Designing a nanobody against a Microviridae nonstructural protein

This site on the nonstructural protein of Microviridae sp. poses a mixed chemical problem. An alanine-rich helix offers little side chain to grip, the strands beside it carry aromatic rings, and charges of both signs lie nearby. A binder has to cover the nonpolar surface while leaving those charges paired or solvated.

Target sequence: MKHQVLSVYDSKAKAFAQPFFTANREIALRAFAAAVNDRELLVGKFPQDYTLYLLGEFDDELGGINMLPQPENLGLAANFKTE

Starting nanobody sequence: QVQLVETGGGLVQPGGSLKLSCAASGSTSSLFIMGWYRQAPGKQRELVATMFSDGSTYSEDSVKGRFTISRDNAKNTVYLQMNSLKPEDTAVYYCNALDLRRLFAEYWGQGTQVTVSS

Structure prediction before any mutation:
Amino acid sequence: MKHQVLSVYDSKAKAFAQPFFTANREIALRAFAAAVNDRELLVGKFPQDYTLYLLGEFDDELGGINMLPQPENLGLAANFKTE
Amino acid sequence: QVQLVETGGGLVQPGGSLKLSCAASGSTSSLFIMGWYRQAPGKQRELVATMFSDGSTYSEDSVKGRFTISRDNAKNTVYLQMNSLKPEDTAVYYCNALDLRRLFAEYWGQGTQVTVSS
């Protein structure tokens, strides 16, 4: 199975968080949206500061990580807020 | 640390039913996305069904109408009700959980065998 490799960029810290893995892109997008709309999390408190990126994929049969040439911007956290 | 424990696998005849369970345990103040995956012999592991944190669900077309994902009120256990089982449903079924409050940490169970055979 090929897992998506993602990270959240913090523009104030100028750093990417520890990467995380999801089975597909849709799960990653919905997971991030749910986290952004959670009152306990910084991505929801300061959604203008956090951006979700796709970094690449991990193949669990071959043990290989295939990185994108550059991170793919999947959206600013503010774009996932629901009112 | 989260641990996933699957139960409910076994041998069943075509047309039969099974209910799989997956409990997430460990020190979590949880907001999970949980799901079921399966791997048939010689095939890639594939998504079967997902329980999103808001309670909405997704099922793959090959199992839609036959399999139903649900969860308990505590939101730390998910079930897969499998009806009208076919030989092609024979696989190891894995539980998966994504912890939205622990930097999207991903957990897998060890799997439970489902065999559909006459």
């Amino acid at each position: 199975m090929k897992h998506q490799v993602l990270s959240v960029y913090d523009s104030k810290a100028k750093a990417f968080a520890q990467p995380f893995f999801t089975a597909n892109r849709e799960i990653a997008l919905r997971a991030f949206a749910a986290a952004v709309n959670d009152r306990e999390l910084l991505v929801g408190k300061f959604p203008q500061d956090y951006t979700l990126y796709l970094l690449g994929e991990f193949d669990d049969e071959l043990g290989g990580i295939n990185m994108l040439p550059q991170p793919e911007n999947l959206g600013l956290a503010a774009n996932f807020k629901t009112e | 640390q989260v641990q996933l424990v699957e139960t409910g696998g076994g041998l069943v005849q075509p047309g039969g039913s099974l209910k799989l369970s997956c409990a997430a345990s460990g020190s979590t103040s949880s907001l999970f996305i949980m799901g079921w995956y399966r791997q048939a012999p010689g095939k890639q592991r594939e998504l079967v069904a997902t329980m999103f944190s808001d309670g909405s669900t997704y099922s793959e077309d090959s199992v839609k109408g036959r399999f139903t994902i649900s969860r308990d009120n505590a939101k730390n256990t998910v079930y897969l009700q499998m009806n009208s089982l076919k030989p092609e449903d024979t696989a190891v079924y894995y539980c998966n959980a994504l912890d939205l409050r622990r930097l999207f940490a991903e957990y897998w169970g060890q799997g439970t065998q489902v065999t559909v055979s006459s």

Every structure and outcome here comes from computation, and none from measurement. Each candidate is made from the best design so far, initially the starting nanobody, and compared with it.

The first candidate carries L100G, removing a CDR3 leucine side chain that rests on target A31. Adding L100G to the binder should make binding much weaker. No reliable bound arrangement emerges. Glycine probably costs both nonpolar contact with the helix and stiffness in the loop.

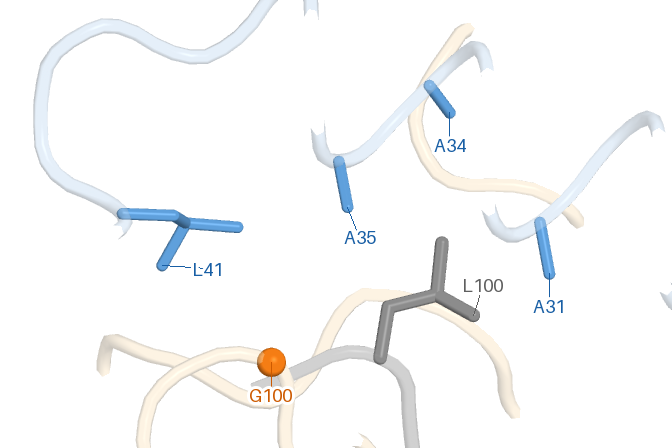
Binder L100G near target A31, A34, A35 and L41, with the old side chain gray, the new residue orange and target residues blue. Each close-up shows one of several predicted models, with close polar atoms joined by dashes; some don't hold up in repeat predictions, and the text doesn't count them.

The next pairs I33W in CDR1 with L98W in CDR3, where the original residues touch target A31 and T22, respectively. Following these replacements, the binder is predicted to bind far more weakly. Its placement is uncertain. The bulky indoles may crowd the interface, though neither can be blamed individually.

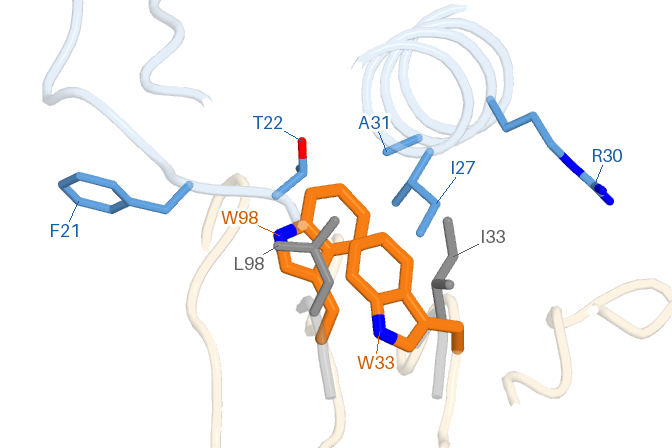
Binder I33W and L98W beside target F21, T22, I27, R30 and A31.

L100F puts an aromatic ring in place of the leucine against target A31. The result is likely a far poorer binder than the best design so far, with no dependable pose. Since glycine also fares badly, the position seems to need something near leucine's size and shape.

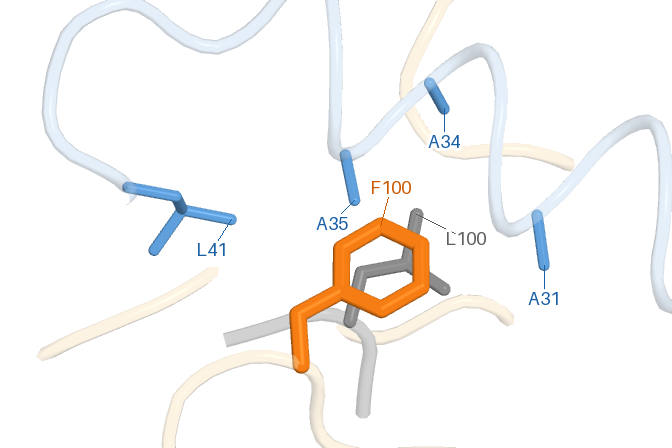
Binder L100F near target A31, A34, A35 and L41.

I33V trims the side chain on target A31, while E106D shortens a CDR3 glutamate that only grazes target H3, F21, T22 and A23. The predicted summary for the pair is a large setback. Without a trustworthy complex, the contacts cannot say which shortening matters.

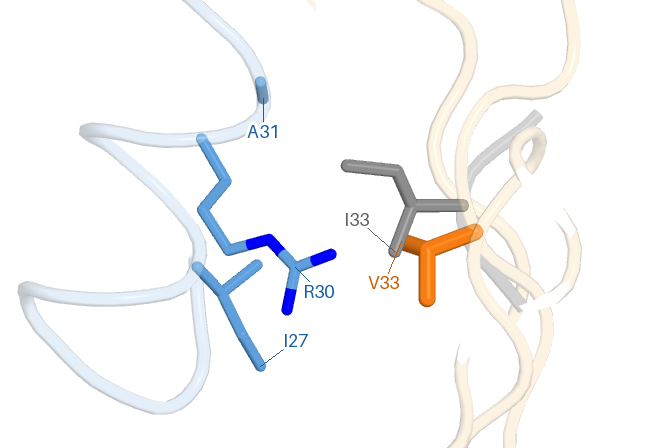
Binder I33V beside target I27, R30 and A31.

L98Y replaces the leucine lying against target T22. Adding it should weaken binding greatly. The binder has no well-defined position on the target, and a plausible reading, consistent with the earlier tryptophan, is that a large ring fits poorly here.

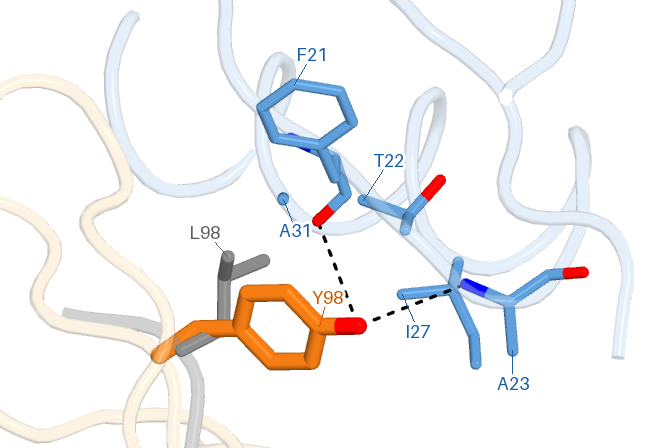
Binder L98Y among target F21, T22, A23, I27 and A31.

F52Y adds a hydroxyl to the CDR2 phenylalanine that leans on target R30. Following F52Y, the binder is expected to bind more weakly. Its new contacts are unresolved, but the hydroxyl may demand room or a hydrogen-bond partner that the site does not provide.

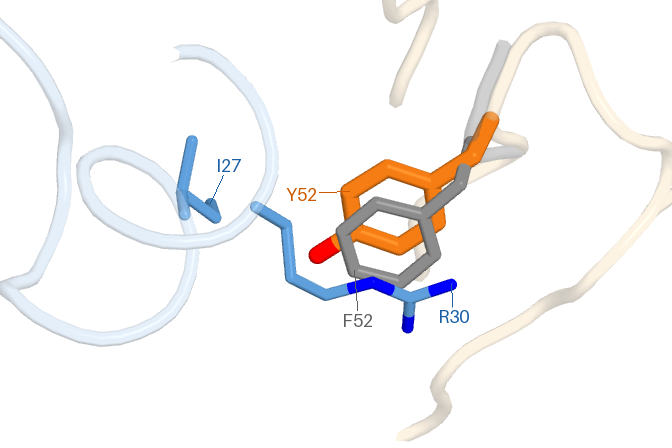
Binder F52Y next to target I27 and R30.

F52L exchanges the same ring on target R30 for a branched aliphatic chain. This is likely a poorer binder than the best design so far, and its pose is unsettled. Hydrophobicity alone seems insufficient, perhaps because a flat ring lies better along arginine.

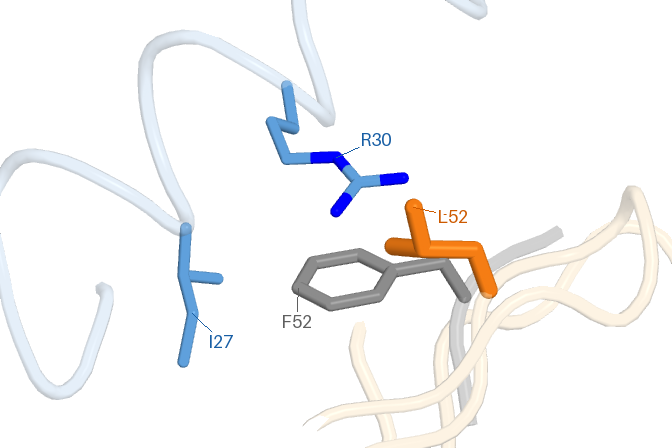
Binder F52L, laid onto the earlier design's pose, near target I27 and R30.

D54E lengthens the CDR2 aspartate salt-bridged to target R30, and F104I replaces the CDR3 ring nestled among target F20, A31, F32 and A35. Together they amount to a large predicted setback, with no credible docking. Poorer filling of that nonpolar patch or a misplaced carboxylate could each be responsible.

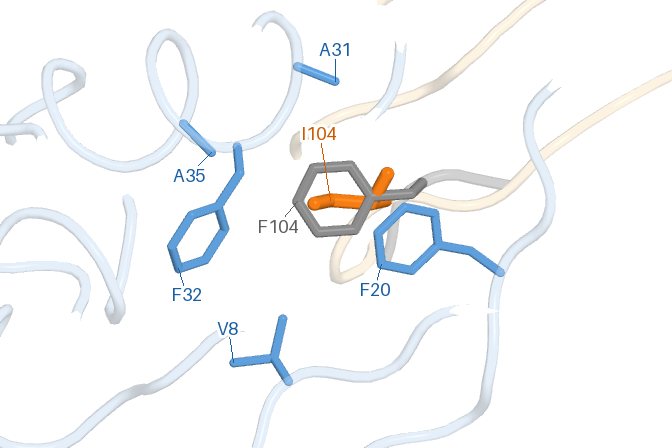
Binder F104I among target V8, F20, A31, F32 and A35.

T50M enlarges a CDR2 threonine that just brushes target I27. It comes with R101N, at a CDR3 arginine that forms a salt bridge with target D38 and touches target L41. Adding both should make binding much weaker. The geometry is uncertain, but a short, neutral asparagine cannot keep the salt bridge, which may explain part of the loss.

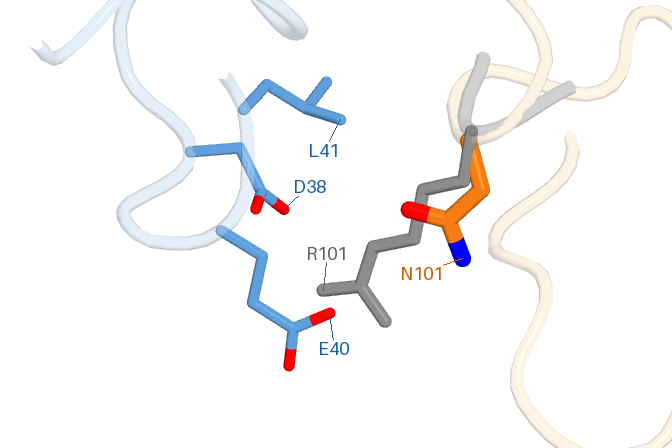
Binder R101N, overlaid on the earlier design's pose, near target D38, E40 and L41.

R101L changes only that arginine, the partner of target D38 and L41. Following R101L, predicted binding is far weaker, and no convincing complex forms. Leucine could still offer nonpolar contact, so arginine's charge or reach probably matters at this acidic edge.

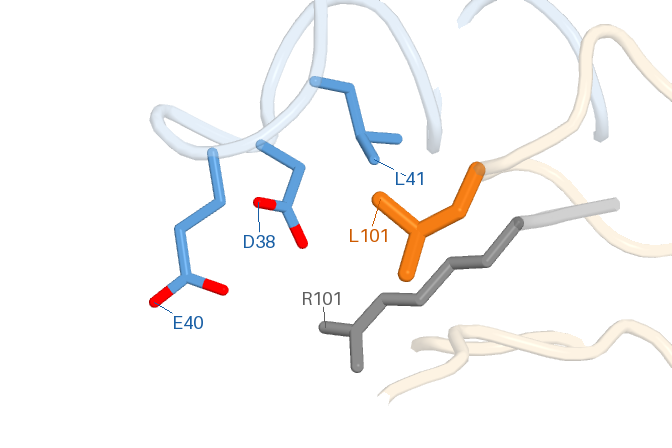
Binder R101L near target D38, E40 and L41.

I33V and F52S shrink the side chains that meet target A31 and R30, respectively. The combination is likely a far poorer binder than the best design so far. It cannot be placed with confidence, possibly because too little nonpolar surface remains to cover the helix.

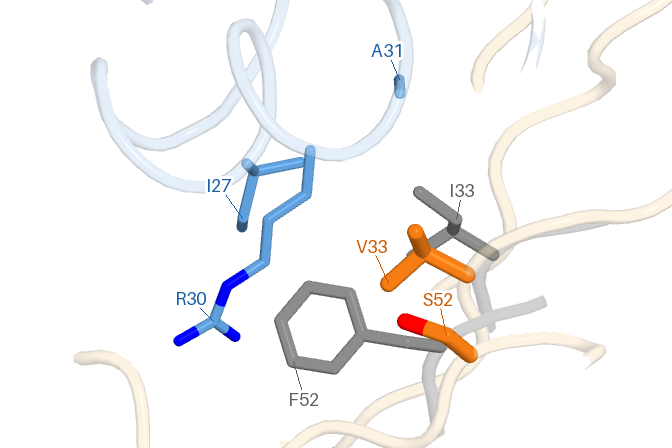
Binder I33V and F52S beside target I27, R30 and A31.

L31V shortens the CDR1 leucine against target D38, and F52Q puts a polar amide in place of the ring on target R30. In summary, the prediction is a setback. The bound geometry stays unclear. Losing the ring is a plausible cause, although the valine's share is unknown.

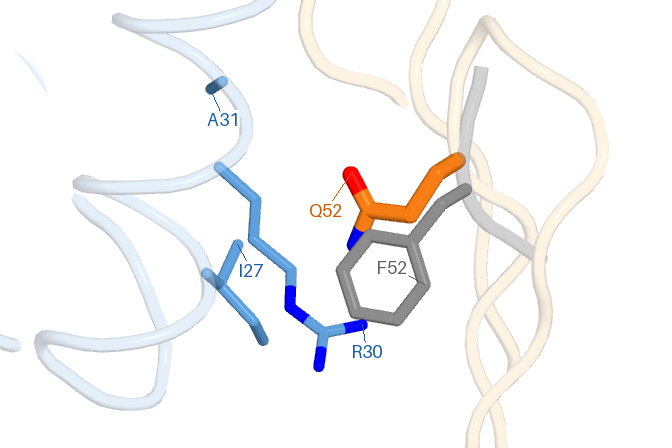
Binder F52Q next to target I27, R30 and A31.

L98I moves the branch point of the side chain on target T22, while L100F enlarges the one on target A31. Adding the pair should weaken binding sharply. No reliable pose results. L100F is already very damaging alone, so this says little about isoleucine at binder position 98.

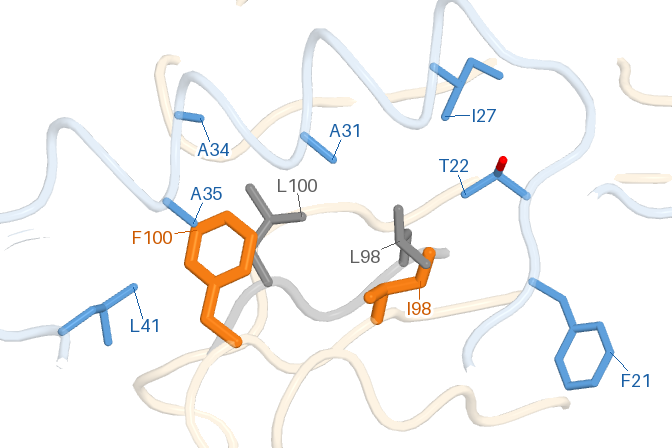
Binder L100F and L98I near target F21, T22, A31, A35 and L41.

L31Y places a tyrosine where leucine meets target D38, and I33V trims the isoleucine on target A31. Following these replacements, the binder is predicted to bind more strongly, and both are carried forward. Binder Y31 lies against target E40 and L41, V33 keeps the contact with target A31, and the pose shifts. Binder L47, F52 and D54 gain contacts with target A23, A31 and A34, respectively. Meanwhile binder Y37 leaves target A23, binder L100 leaves target A31, and binder R101 loses its salt bridge to target D38. Tyrosine's longer reach may favor this new seating. Valine also appears in earlier losing pairs, so its own contribution is unresolved.

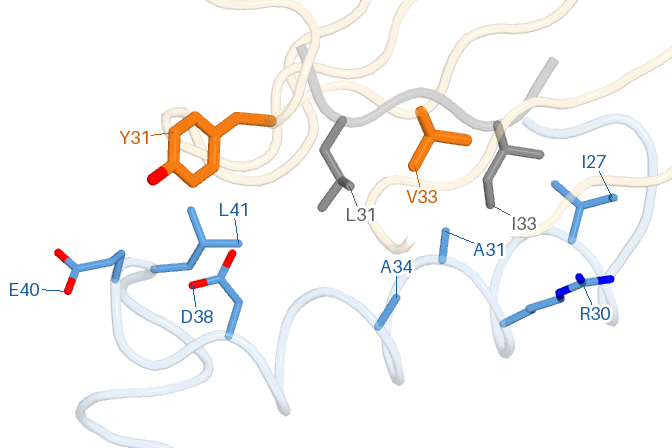
Binder L31Y and I33V along target A31, A34, D38, E40 and L41.

On this new background, F52S removes a ring that now spans target I27, R30 and A31. It likely gives a far poorer binder than the best design so far, with no settled placement. Serine is the only change here, supporting the idea that the ring provides important cover for the helix.

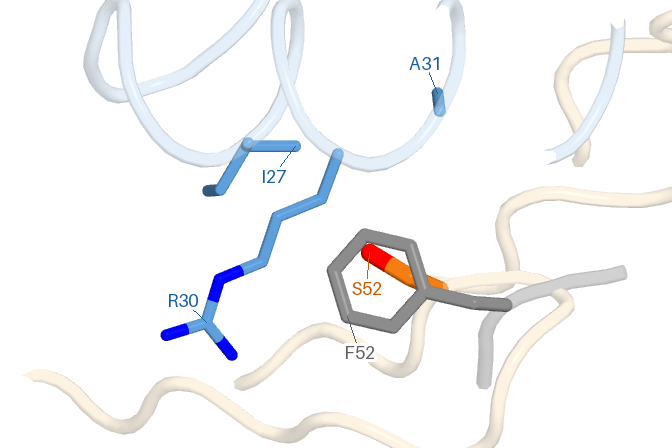
Binder F52S next to target I27, R30 and A31.

F52I replaces that same ring over target I27, R30 and A31, while L103W enlarges a CDR3 leucine touching target A17 and Y50. The computed verdict is a setback. Binder I52 retains only target R30, whereas binder W103 keeps the leucine's partners and adds target V8 and V43. Binder Y37, T50 and L100 pick up target A23, I27 and A34, respectively, but binder Y31 and D54 lose target L41 and A34, and binder S56 loses its hydrogen bond to target R30. The losses around the helix may outweigh the added packing, though tryptophan's separate effect is unknown.

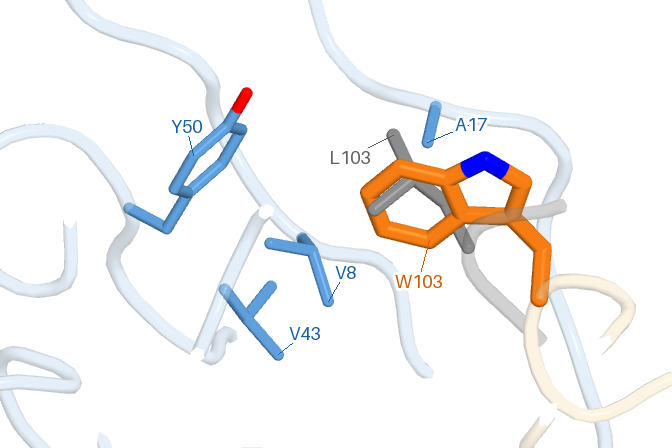
Binder L103W among target V8, A17, V43 and Y50.

E106Q neutralizes a glutamate that now touches target F21 and hydrogen-bonds to its backbone. Adding E106Q should make binding tighter, and it is kept. Glutamine preserves both interactions and also reaches target F20, while binder D54 slips off target A34. An amide is probably cheaper to bury beside these aromatic residues than a carboxylate, a charge that the earlier aspartate retains.

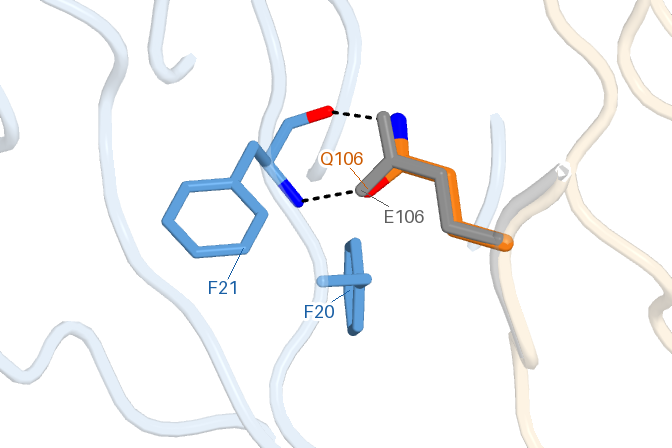
Binder E106Q beside target F20 and F21.

S53D adds a negative charge at a CDR2 serine that scarcely reaches target A34, and F104R puts a positive one in place of the ring contacting target V8, F20, A31 and F32. Following both, binding is expected to be far weaker. No dependable complex emerges. Burying arginine in a nonpolar patch is the likelier cause, but the aspartate may contribute.

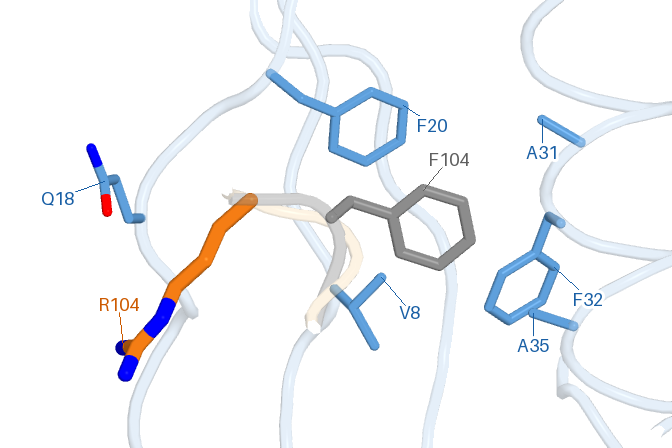
Binder F104R among target V8, Q18, F20, A31, F32 and A35.

Y31K replaces the tyrosine now resting on target L41, and T57I replaces a CDR2 threonine in marginal contact with target R30. This is likely a better binder than the best design so far, and both replacements stay. Binder K31 forms salt bridges with target D38 and E40 while lying against target E40 and L41. The backbone of binder I57 hydrogen-bonds to target R30, binder L47 and Y58 gain target I27, and binder D54 regains target A34. Lysine plausibly suits this edge by offering a charged tip to the acids and a hydrocarbon stem to the leucine. Isoleucine may help indirectly by positioning the backbone, but the two effects cannot be separated.

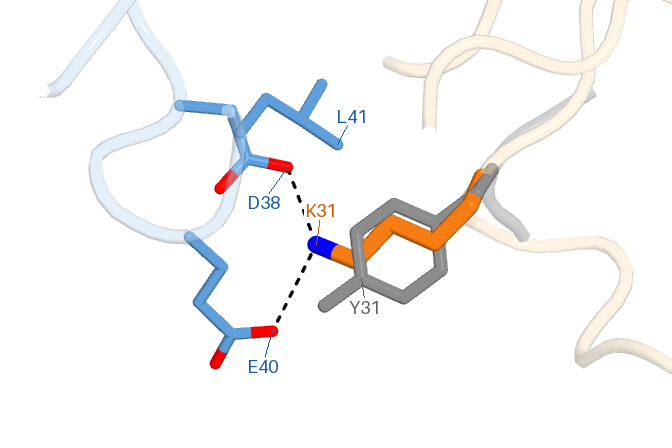
Binder Y31K near target D38, E40 and L41.

That candidate is the best overall. It differs from the start by L31K, I33V, T57I and E106Q, is predicted to bind far better, and has a confidently modelled interface.

Final nanobody sequence: QVQLVETGGGLVQPGGSLKLSCAASGSTSSKFVMGWYRQAPGKQRELVATMFSDGSIYSEDSVKGRFTISRDNAKNTVYLQMNSLKPEDTAVYYCNALDLRRLFAQYWGQGTQVTVSS

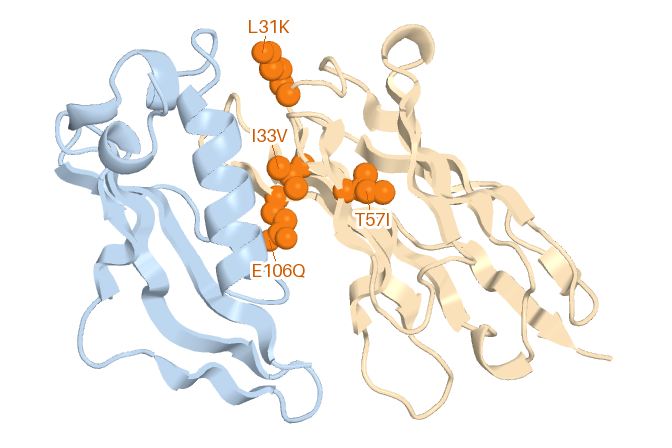
The whole final complex, with the target pale blue, the binder pale orange and side chains that differ from the start as orange spheres.

The predictions favor a closely fitted nonpolar center. Binder F52 covers target I27, R30 and A31, and binder F104 sits among target V8, F20, A31 and F32. The case for phenylalanine is direct at position 52 but rests on paired replacements at 104. Medium aliphatic side chains complete the center, with binder V33 on target A31, binder L98 on target F20, binder L100 on target A35 and L41, and binder L103 on target A17 and Y50.

Around that center, the predictions favor lysine at binder position 31 facing target D38 and E40, a neutral amide at binder position 106 beside the backbone of target F21, and hydrogen bonds from binder S56 and the I57 backbone to target R30. In the binder, they argue against large rings at 98 or 100, glycine at 100, even conservative replacements of F52, and probably a charge at 104. Binder R101 is also best retained, since replacing it is costly in the starting pose and remains untested after the shift.